# Reading a Nanobody Interface on a Fido Domain Protein

The target is a Fido domain-containing protein from Chlamydiota, and the binder is a nanobody. Structures and effects on binding alike are computed with a structure prediction model, not measured in a laboratory. Residues are numbered sequentially along each chain shown.

Target sequence: MIFLSVEEVILIHDHLVSAYGGLHGIRDMGLLVSAIEMPKTTMFGEYLHESIFDKSSAYLFHIVCNHAFLDGNKRTGAAATLIFLSQNDCKMKYDMREFEEMVCRVAQGLFSKEEISNFLKHQDK

Starting nanobody: QVQLQESGGGLVQAGGSLRLSCAASGSTLSGLLMGWYRQAPGKEREFVAAISSGQRPAYADSVKGRFTISRDNAKNTVYLQMNSLKPEDTAVYYCAVFGIDGLLVKYWGQGTQVTVSS

Structure prediction before any mutation:
């Protein structure tokens, strides 16, 4: 399993703000580190987020909902999630309008990590 | 179809330097990110450095100040200058390119061995 680094996510965020607008910068580094470490977190020697889709949902949920960046949390969470899936050989295709709508629901507190994981599993192949 | 070819690996003594290169071909996509990852024996593959199409680099803490990443967008080539090498830098180094918005796919090279003897 190839995990994301905090440095990678910061680079992605900076690019997305430059391309799509918004304020550059990190509001809370501790919350960012927490979000990036969540998929690696173990309890009693087992991952809290077992599957690749559970780990991906943790990235999306915590990057979006922790609000660690000044702007671009939704876009950064979406990009980070897709990078993680791609680098671990997940060949799923997502309808980008549907994907973006799901991310907006996450930001509104309307989608749980379990619901995100189910969304990521169920794609047109 | 994107193909990645790494070069520049080898055996070097601690304190020495190596320069890795990776050329991407087979696509007009320049890649959002180009970068380097490494995998030591018995460990998971980990991030080393990346550089955006806008030339902004990022580094893992363990390599900051010792490694310098650069890219030539016209040649779709990324470079990693590795200075002050330590035995803990011993790993297979993989080149990676991540695609653009909308269809985000990551492509990997075959890897090049870097061995740093104490």
């Amino acid at each position: 399993m190839i995990f994301l680094s905090v440095e990678e996510v910061i680079l992605i965020h900076d690019h997305l703000v430059s391309a799509y607008g918004g304020l550059h910068g990190i509001r809370d580094m501790g919350l960012l580190v927490s979000a990036i470490e969540m998929p690696k977190t173990t309890m009693f020697g087992e991952y809290l987020h077992e599957s690749i889709f559970d780990k991906s949902s943790a990235y999306l949920f915590h990057i979006v909902c922790n609000h660690a960046f000044l702007d671009g949390n939704k876009r950064t969470g979406a990009a980070a999630t897709l990078i993680f899936l791609s680098q671990n050989d997940c060949k799923m295709k997502y309808d980008m309008r549907e994907f973006e709508e799901m991310v907006c629901r996450v930001a509104q507190g309307l989608f749980s990590k379990e619901e995100i994981s189910n969304f990521l599993k169920h794609q047109d192949k | 179809q994107v193909q990645l070819q790494e070069s520049g690996g080898g055996l070097v003594q601690a304190g020495g330097s190596l320069r890795l290169s990776c050329a991407a071909s087979g696509s007009t996509l320049s890649g959002l990110l180009m970068g380097w990852y490494r995998q030591a024996p018995g460990k998971e593959r980990e991030f080393v450095a990346a550089i955006s199409s806008g030339q902004r680099p990022a580094y893992a803490d363990s390599v900051k100040g010792r490694f310098t990443i650069s890219r030539d967008n016209a040649k779709n080539t990324v470079y990693l200058q590795m200075n002050s090498l330590k035995p803990e830098d011993t790993a297979v180094y993989y080149c990676a390119v991540f695609g653009i918005d909308g269809l985000l796919v990551k492509y990997w090279g075959q890897g090049t061995q870097v061995t740093v003897s104490s």

## 1. G99R

Problem: Gly99 sits in the nanobody's CDR3 and makes no steady contact with the target. The swap G99R replaces the smallest residue with a long, positively charged one. Describe its predicted effect on binding.

Solution: Improvement. The variant is predicted to bind better than the starting design and becomes the running best. Yet Arg99 has no steady target contact either. The modelled pose shifts: the binder's Gly31 gains a backbone hydrogen bond to target His15 and Leu33 now packs on that residue, while Leu32 loses its packing there. The contacts do not show how the arginine itself would cause this.

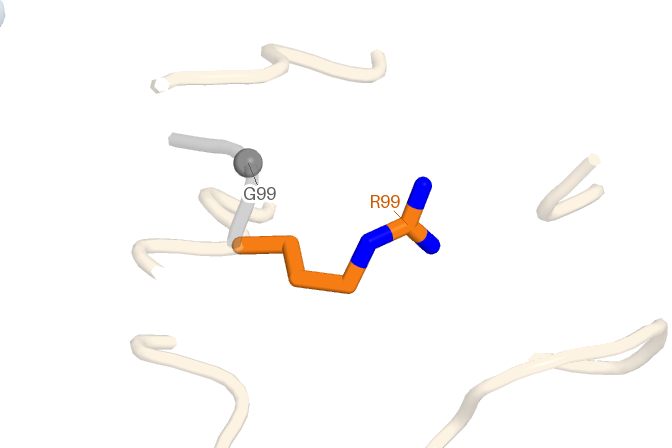
Close-up of G99R, with the old side chain in gray and the new one in orange; no target residue (blue) is close enough to be drawn. Dashes in these pictures mark polar contacts in a single prediction; a bond that most other predictions lack is treated as absent in the text.

## 2. P57V

Problem: Pro57, in CDR2, lightly grazes target residues Glu7 and Leu11. P57V puts a branched nonpolar side chain there. Does the swap reduce predicted binding to the target?

Solution: Yes, the model expects weaker binding, and the running best stays as it was. Val57 keeps only a light touch on Leu11. Binder Ser52 gains packing on Leu11, but Gly31 loses its backbone hydrogen bond to His15. Both side chains are nonpolar and both contacts are minor, so the local chemistry explains little here.

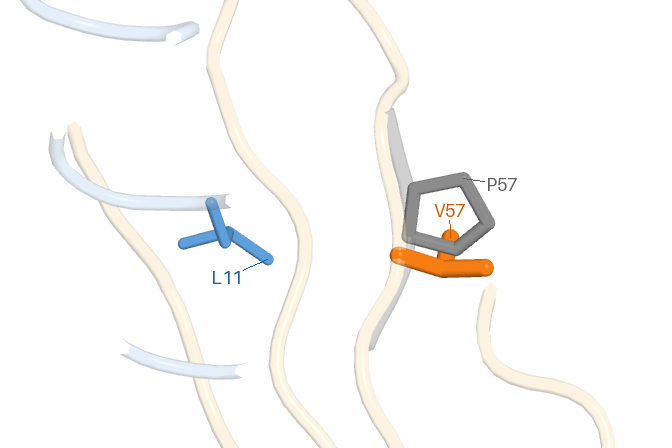
Close-up of P57V, with target residue Leu11 drawn.

## 3. A58T

Problem: Next door in CDR2, Ala58 packs on target Glu7 and Leu11. A58T adds a little bulk and a hydroxyl group. Does it make the predicted association less stable?

Solution: Yes, much less stable by prediction, so Thr58 is not carried forward. The model no longer settles on a trustworthy placement of the binder, which leaves no new contacts to read. One plausible reason is that a polar group is unwelcome where a small nonpolar side chain had packed.

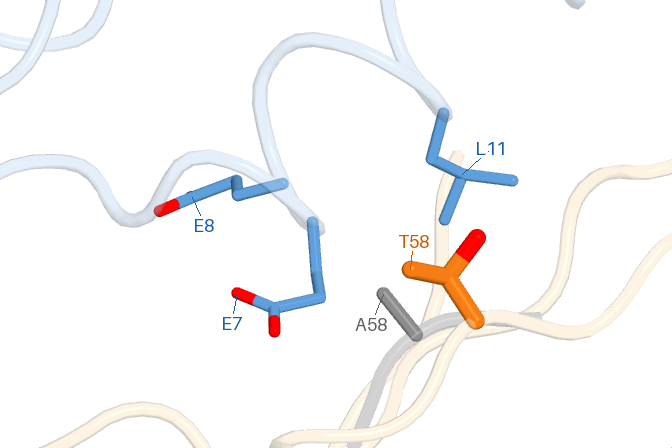
Close-up of A58T, with target residues Glu7, Glu8 and Leu11 drawn.

## 4. L32H

Problem: Leu32, in CDR1, makes only slight contact with target His15 in the running best. L32H exchanges a greasy side chain for a polar aromatic ring. What happens to predicted binding?

Solution: Decline. The swap is set aside. The predicted complex loses its definition, so histidine's own contacts cannot be judged. Losing nonpolar character may matter, but leucine's contact was too slight to make that a firm explanation.

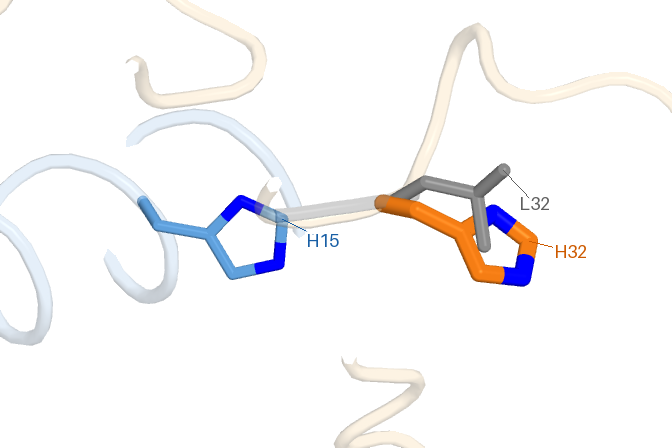
Close-up of L32H, with target residue His15 drawn.

## 5. L33Q

Problem: One step along CDR1, Leu33 packs on target Leu11 and His15. L33Q keeps a side chain of similar length but ends it in a polar amide. Does this reduce predicted binding?

Solution: Yes, by a large margin, and the running best still has Leu33. With glutamine, the model cannot place the binder reliably. The likely reason is polarity: an amide is a poor substitute for a nonpolar side chain packed against Leu11.

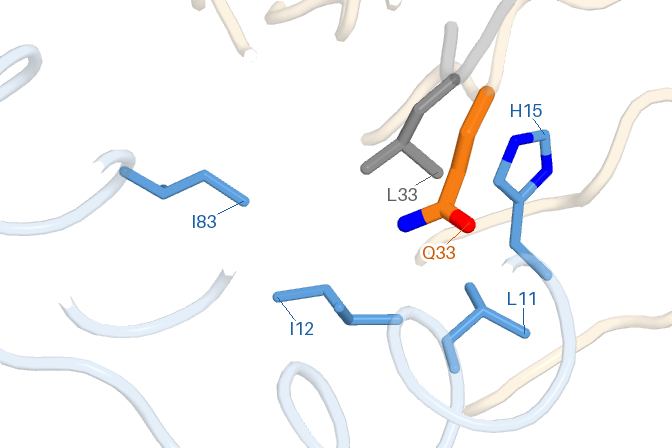
Close-up of L33Q, with target residues Leu11, Ile12, His15 and Ile83 drawn.

## 6. R56S

Problem: Arg56, in CDR2, packs on target Ile10 and Asp14. In the starting design it also forms a salt bridge with Asp14. R56S leaves a short, uncharged side chain. Is the association predicted to become less stable?

Solution: Yes, far less stable, so Arg56 remains. Once again no dependable pose emerges, and serine's contacts stay unknown. Serine has neither the reach nor the positive charge of arginine, which probably matters beside an acidic residue such as Asp14.

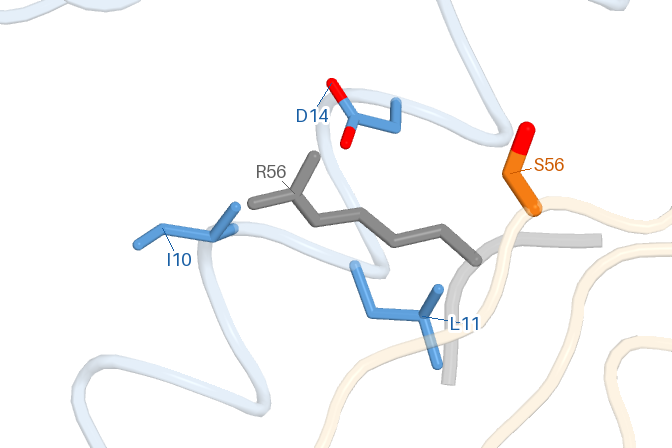
Close-up of R56S, with target residues Ile10, Leu11 and Asp14 drawn.

## 7. S53G

Problem: Ser53, in CDR2, forms hydrogen bonds to target His15 through both its backbone and its side chain. S53G removes the side chain altogether. Describe the predicted binding consequence.

Solution: Decline. The running best keeps Ser53. Gly53 retains the backbone hydrogen bond to His15, but the side-chain one is gone, as glycine has nothing to offer it. That loss is a reasonable explanation, though not the only change: binder Ser52 also loses a hydrogen bond to Asp14, while Tyr37 trades its hydrogen bond to Gln87 for one to Glu8.

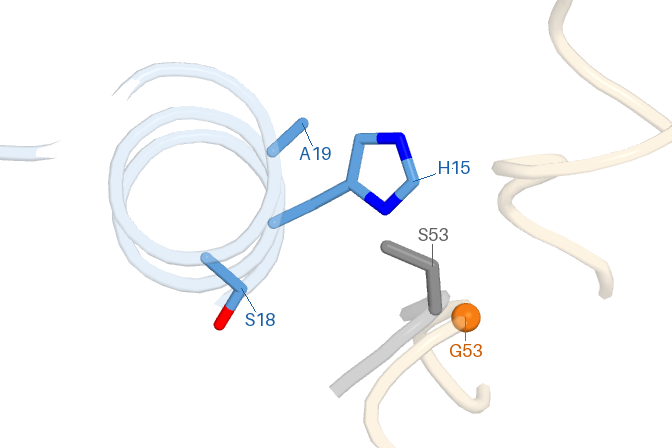
Close-up of S53G, with target residues His15, Ser18 and Ala19 drawn.

## 8. L104P

Problem: Leu104, in CDR3, packs on target Leu82 and Ile83. L104P substitutes a more compact nonpolar residue. Does it reduce predicted binding?

Solution: No, it is predicted to increase it. This variant becomes the running best, now carrying both G99R and L104P. Pro104 still packs on Leu82 and Ile83 and adds Ala79. The pose shifts too: Tyr37 gains packing and a hydrogen bond at Glu8, while Leu33 gives up His15. A compact nonpolar side chain may simply fit this nonpolar patch more closely.

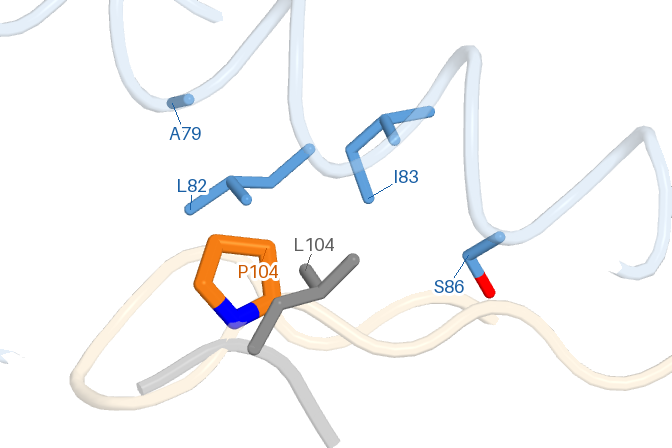
Close-up of L104P, with target residues Ala79, Leu82, Ile83 and Ser86 drawn.

## 9. K106Y

Problem: Lys106, in CDR3, does several jobs. It forms a salt bridge with target Glu8, hydrogen-bonds to Gln87 and packs on it, and its backbone hydrogen-bonds to Ser86. K106Y brings an aromatic ring with a hydroxyl. Does the association become less stable by prediction?

Solution: Yes, much less stable, and Lys106 stays. Tyr106 does not lack contacts: it hydrogen-bonds to Glu8 and Gln87, packs on Ile83 and Gln87, and keeps the backbone bond to Ser86. What it cannot supply is a positive charge opposite Glu8, the likeliest reason for the drop.

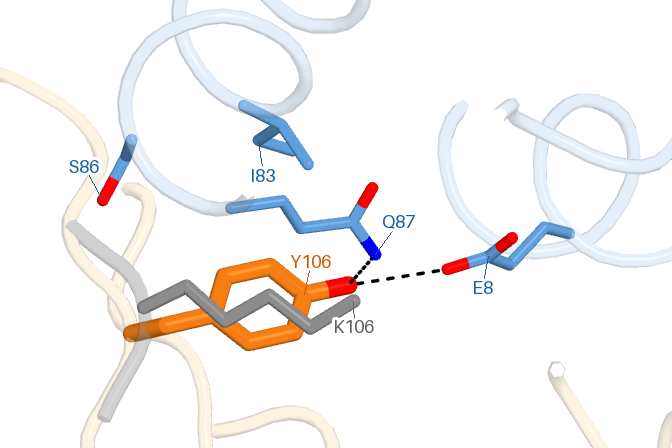
Close-up of K106Y, with target residues Glu8, Ile83, Ser86 and Gln87 drawn.

## 10. A58N

Problem: Back to Ala58, still packed on target Glu7 and Leu11 in the new running best. A58N introduces a polar amide. What is the predicted effect?

Solution: Decline. Alanine is retained. Asn58 packs on the same two residues, so the contact list alone does not reveal the cost. Polarity is a reasonable suspect, as it was for threonine at this position.

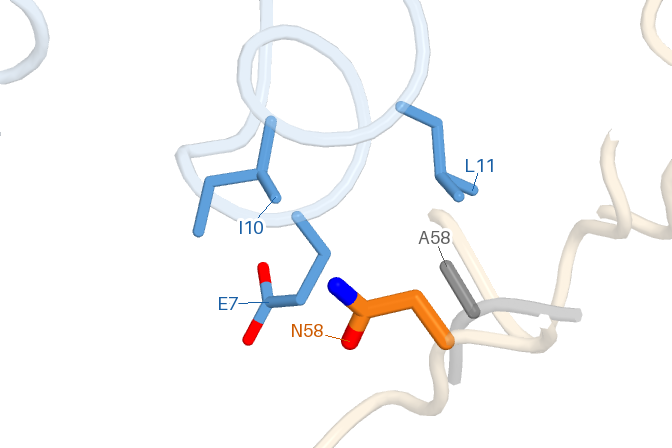
Close-up of A58N, with target residues Glu7, Ile10 and Leu11 drawn.

## 11. A58V

Problem: The same alanine, with the same contacts to Glu7 and Leu11, now meets A58V: more bulk, but no polar group. Does the swap reduce predicted binding?

Solution: No, predicted binding holds at about the same level. With no gain, the running best keeps Ala58. Val58 packs on Glu7 and Leu11 as before, though binder Phe98 loses its packing on Ile12. Valine is close to threonine in size, so its milder result fits the idea that polarity, more than modest bulk, is the problem here.

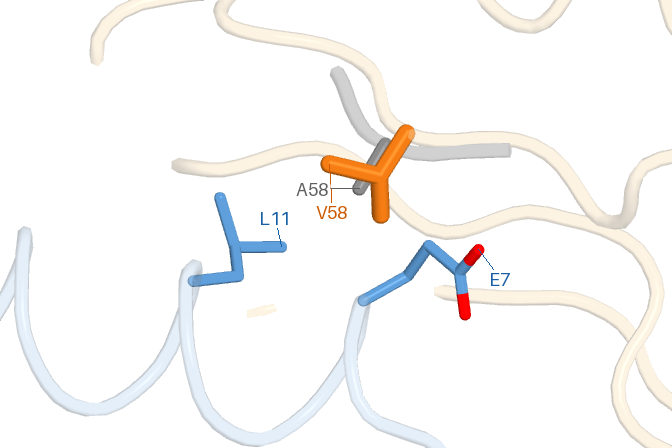
Close-up of A58V, with target residues Glu7 and Leu11 drawn.

## 12. K106Q

Problem: Lys106 again, with its salt bridge to target Glu8, its hydrogen bond to and packing on Gln87, and its backbone bond to Ser86. K106Q is polar but uncharged. Is the association predicted to be less stable?

Solution: Yes, far less stable, and lysine stays in place. Gln106 keeps the backbone hydrogen bond to Ser86 and the packing on Gln87, but loses the salt bridge and the side-chain hydrogen bond. As with tyrosine, the missing positive charge is the likely culprit.

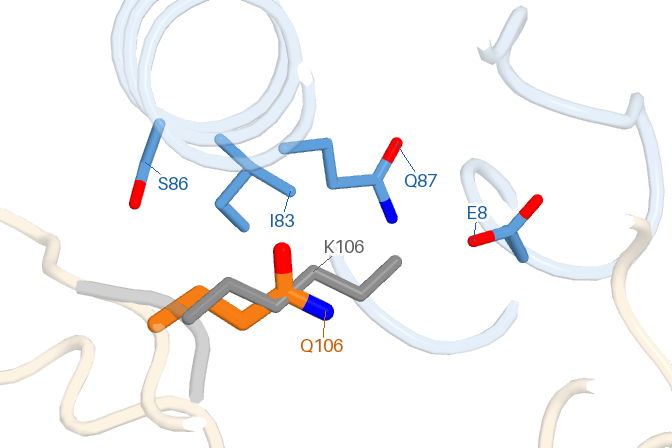
Close-up of K106Q, with target residues Glu8, Ile83, Ser86 and Gln87 drawn.

## 13. P104F

Problem: Pro104 packs on target Ala79, Leu82 and Ile83. P104F keeps the position nonpolar but installs a large aromatic ring. Describe the predicted consequence.

Solution: Decline. The running best keeps Pro104. Phe104 holds Ala79 and Leu82 but exchanges Ile83 for Met96. Elsewhere in CDR3, Ile100 loses its packing on Ile12 and Asp101 its hydrogen bond to His15. The ring's size may be what disturbs the fit, since nonpolar character is unchanged.

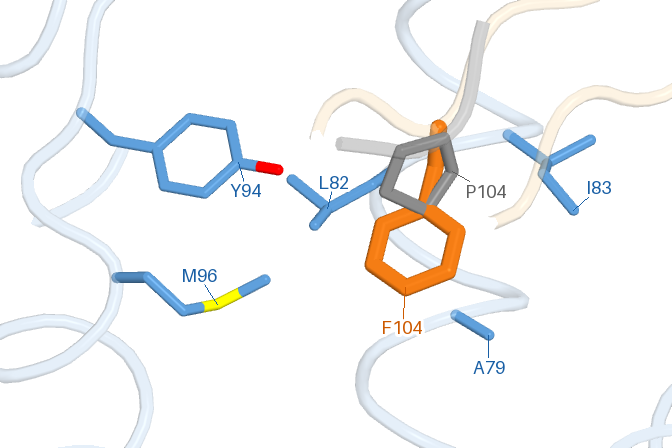
Close-up of P104F, with target residues Ala79, Leu82, Ile83, Tyr94 and Met96 drawn.

## 14. G31L

Problem: Gly31, in CDR1, makes only a faint contact with target His15. G31L adds a sizeable nonpolar side chain. Does it reduce predicted binding?

Solution: Yes, and glycine is kept. Leu31 finds no steady contact on the target. Its neighbor Leu32 gains packing on His15, but Asp101 loses its hydrogen bond there and Ile100 its packing on Leu16. The added bulk may disturb the surroundings without earning a contact of its own.

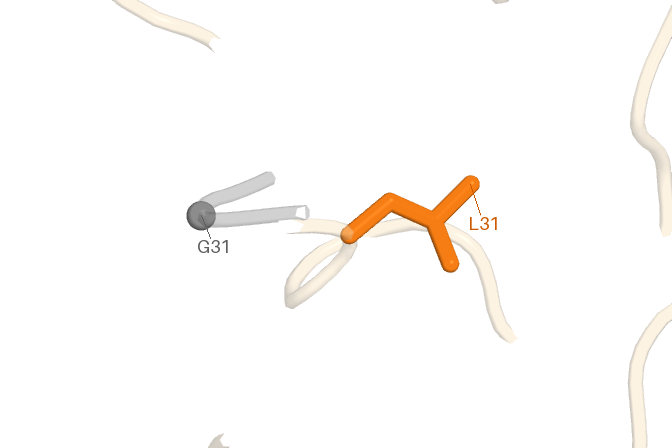
Close-up of G31L, with the old binder laid onto the new pose; no target residue is close enough to be drawn.

## 15. F98Y

Problem: Phe98, in CDR3, packs on target Ile12 and Ile83. F98Y keeps the aromatic ring and adds a hydroxyl. Is the association predicted to become less stable?

Solution: No, it is predicted to become more stable, and the swap joins the running best. Tyr98 still packs on Ile83, gives up Ile12, and gains both packing and a hydrogen bond at Glu8. The hydroxyl likely helps by giving the ring a polar partner. Leu33 also regains packing on His15.

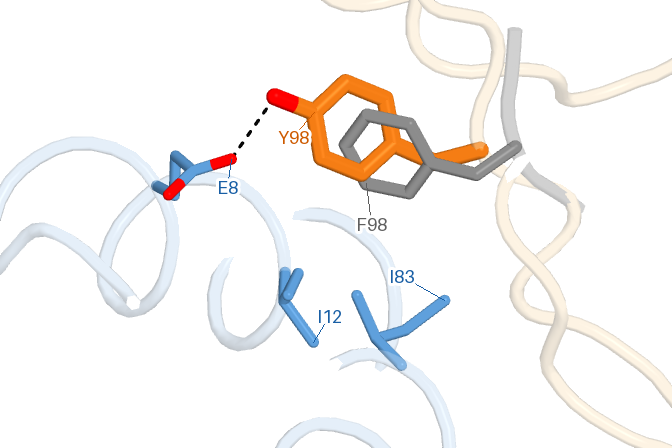
Close-up of F98Y, with target residues Glu8, Ile12 and Ile83 drawn.

## The overall best

The best design combines G99R, L104P and F98Y, and is predicted to bind far better than the starting nanobody.

Final nanobody: QVQLQESGGGLVQAGGSLRLSCAASGSTLSGLLMGWYRQAPGKEREFVAAISSGQRPAYADSVKGRFTISRDNAKNTVYLQMNSLKPEDTAVYYCAVYRIDGLPVKYWGQGTQVTVSS

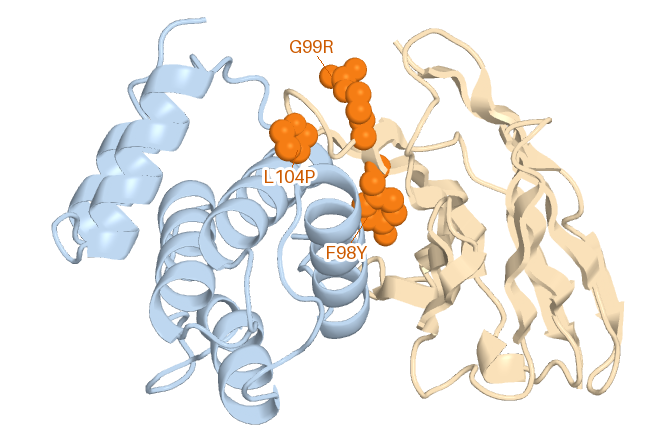
The whole final complex, with the target in pale blue, the binder in pale orange and the side chains that differ from the start as orange spheres.

## What this target wants from a binder

The predictions favor a binder that pairs charge with the target's acidic residues and nonpolar surface with its greasy ones. Position 106 wants lysine: tyrosine and glutamine both fare far worse, and both lack the charge that meets Glu8. Position 56 favors arginine near Asp14, though serine is the only alternative tried.

Position 33 favors a nonpolar side chain against Leu11, Ile12 and His15. Position 58 favors a small nonpolar one: valine roughly matches alanine, while asparagine and threonine do worse. Position 104 favors compact proline over leucine or phenylalanine against Ala79, Leu82 and Ile83. At position 98, an aromatic ring with a hydroxyl can serve Ile83 and Glu8 together.

Serine at 53 and glycine at 31 are also favored over the single replacements tried, as are proline at 57 and leucine at 32, with less clear reasons. Arginine at 99 helps by prediction, but no contact explains why. Avoid polar groups at 33 and 58, loss of positive charge at 56 and 106, and excess bulk at 104. One open question is the binder's Asp61, which sits near the target's Glu7 with like charge and was never varied.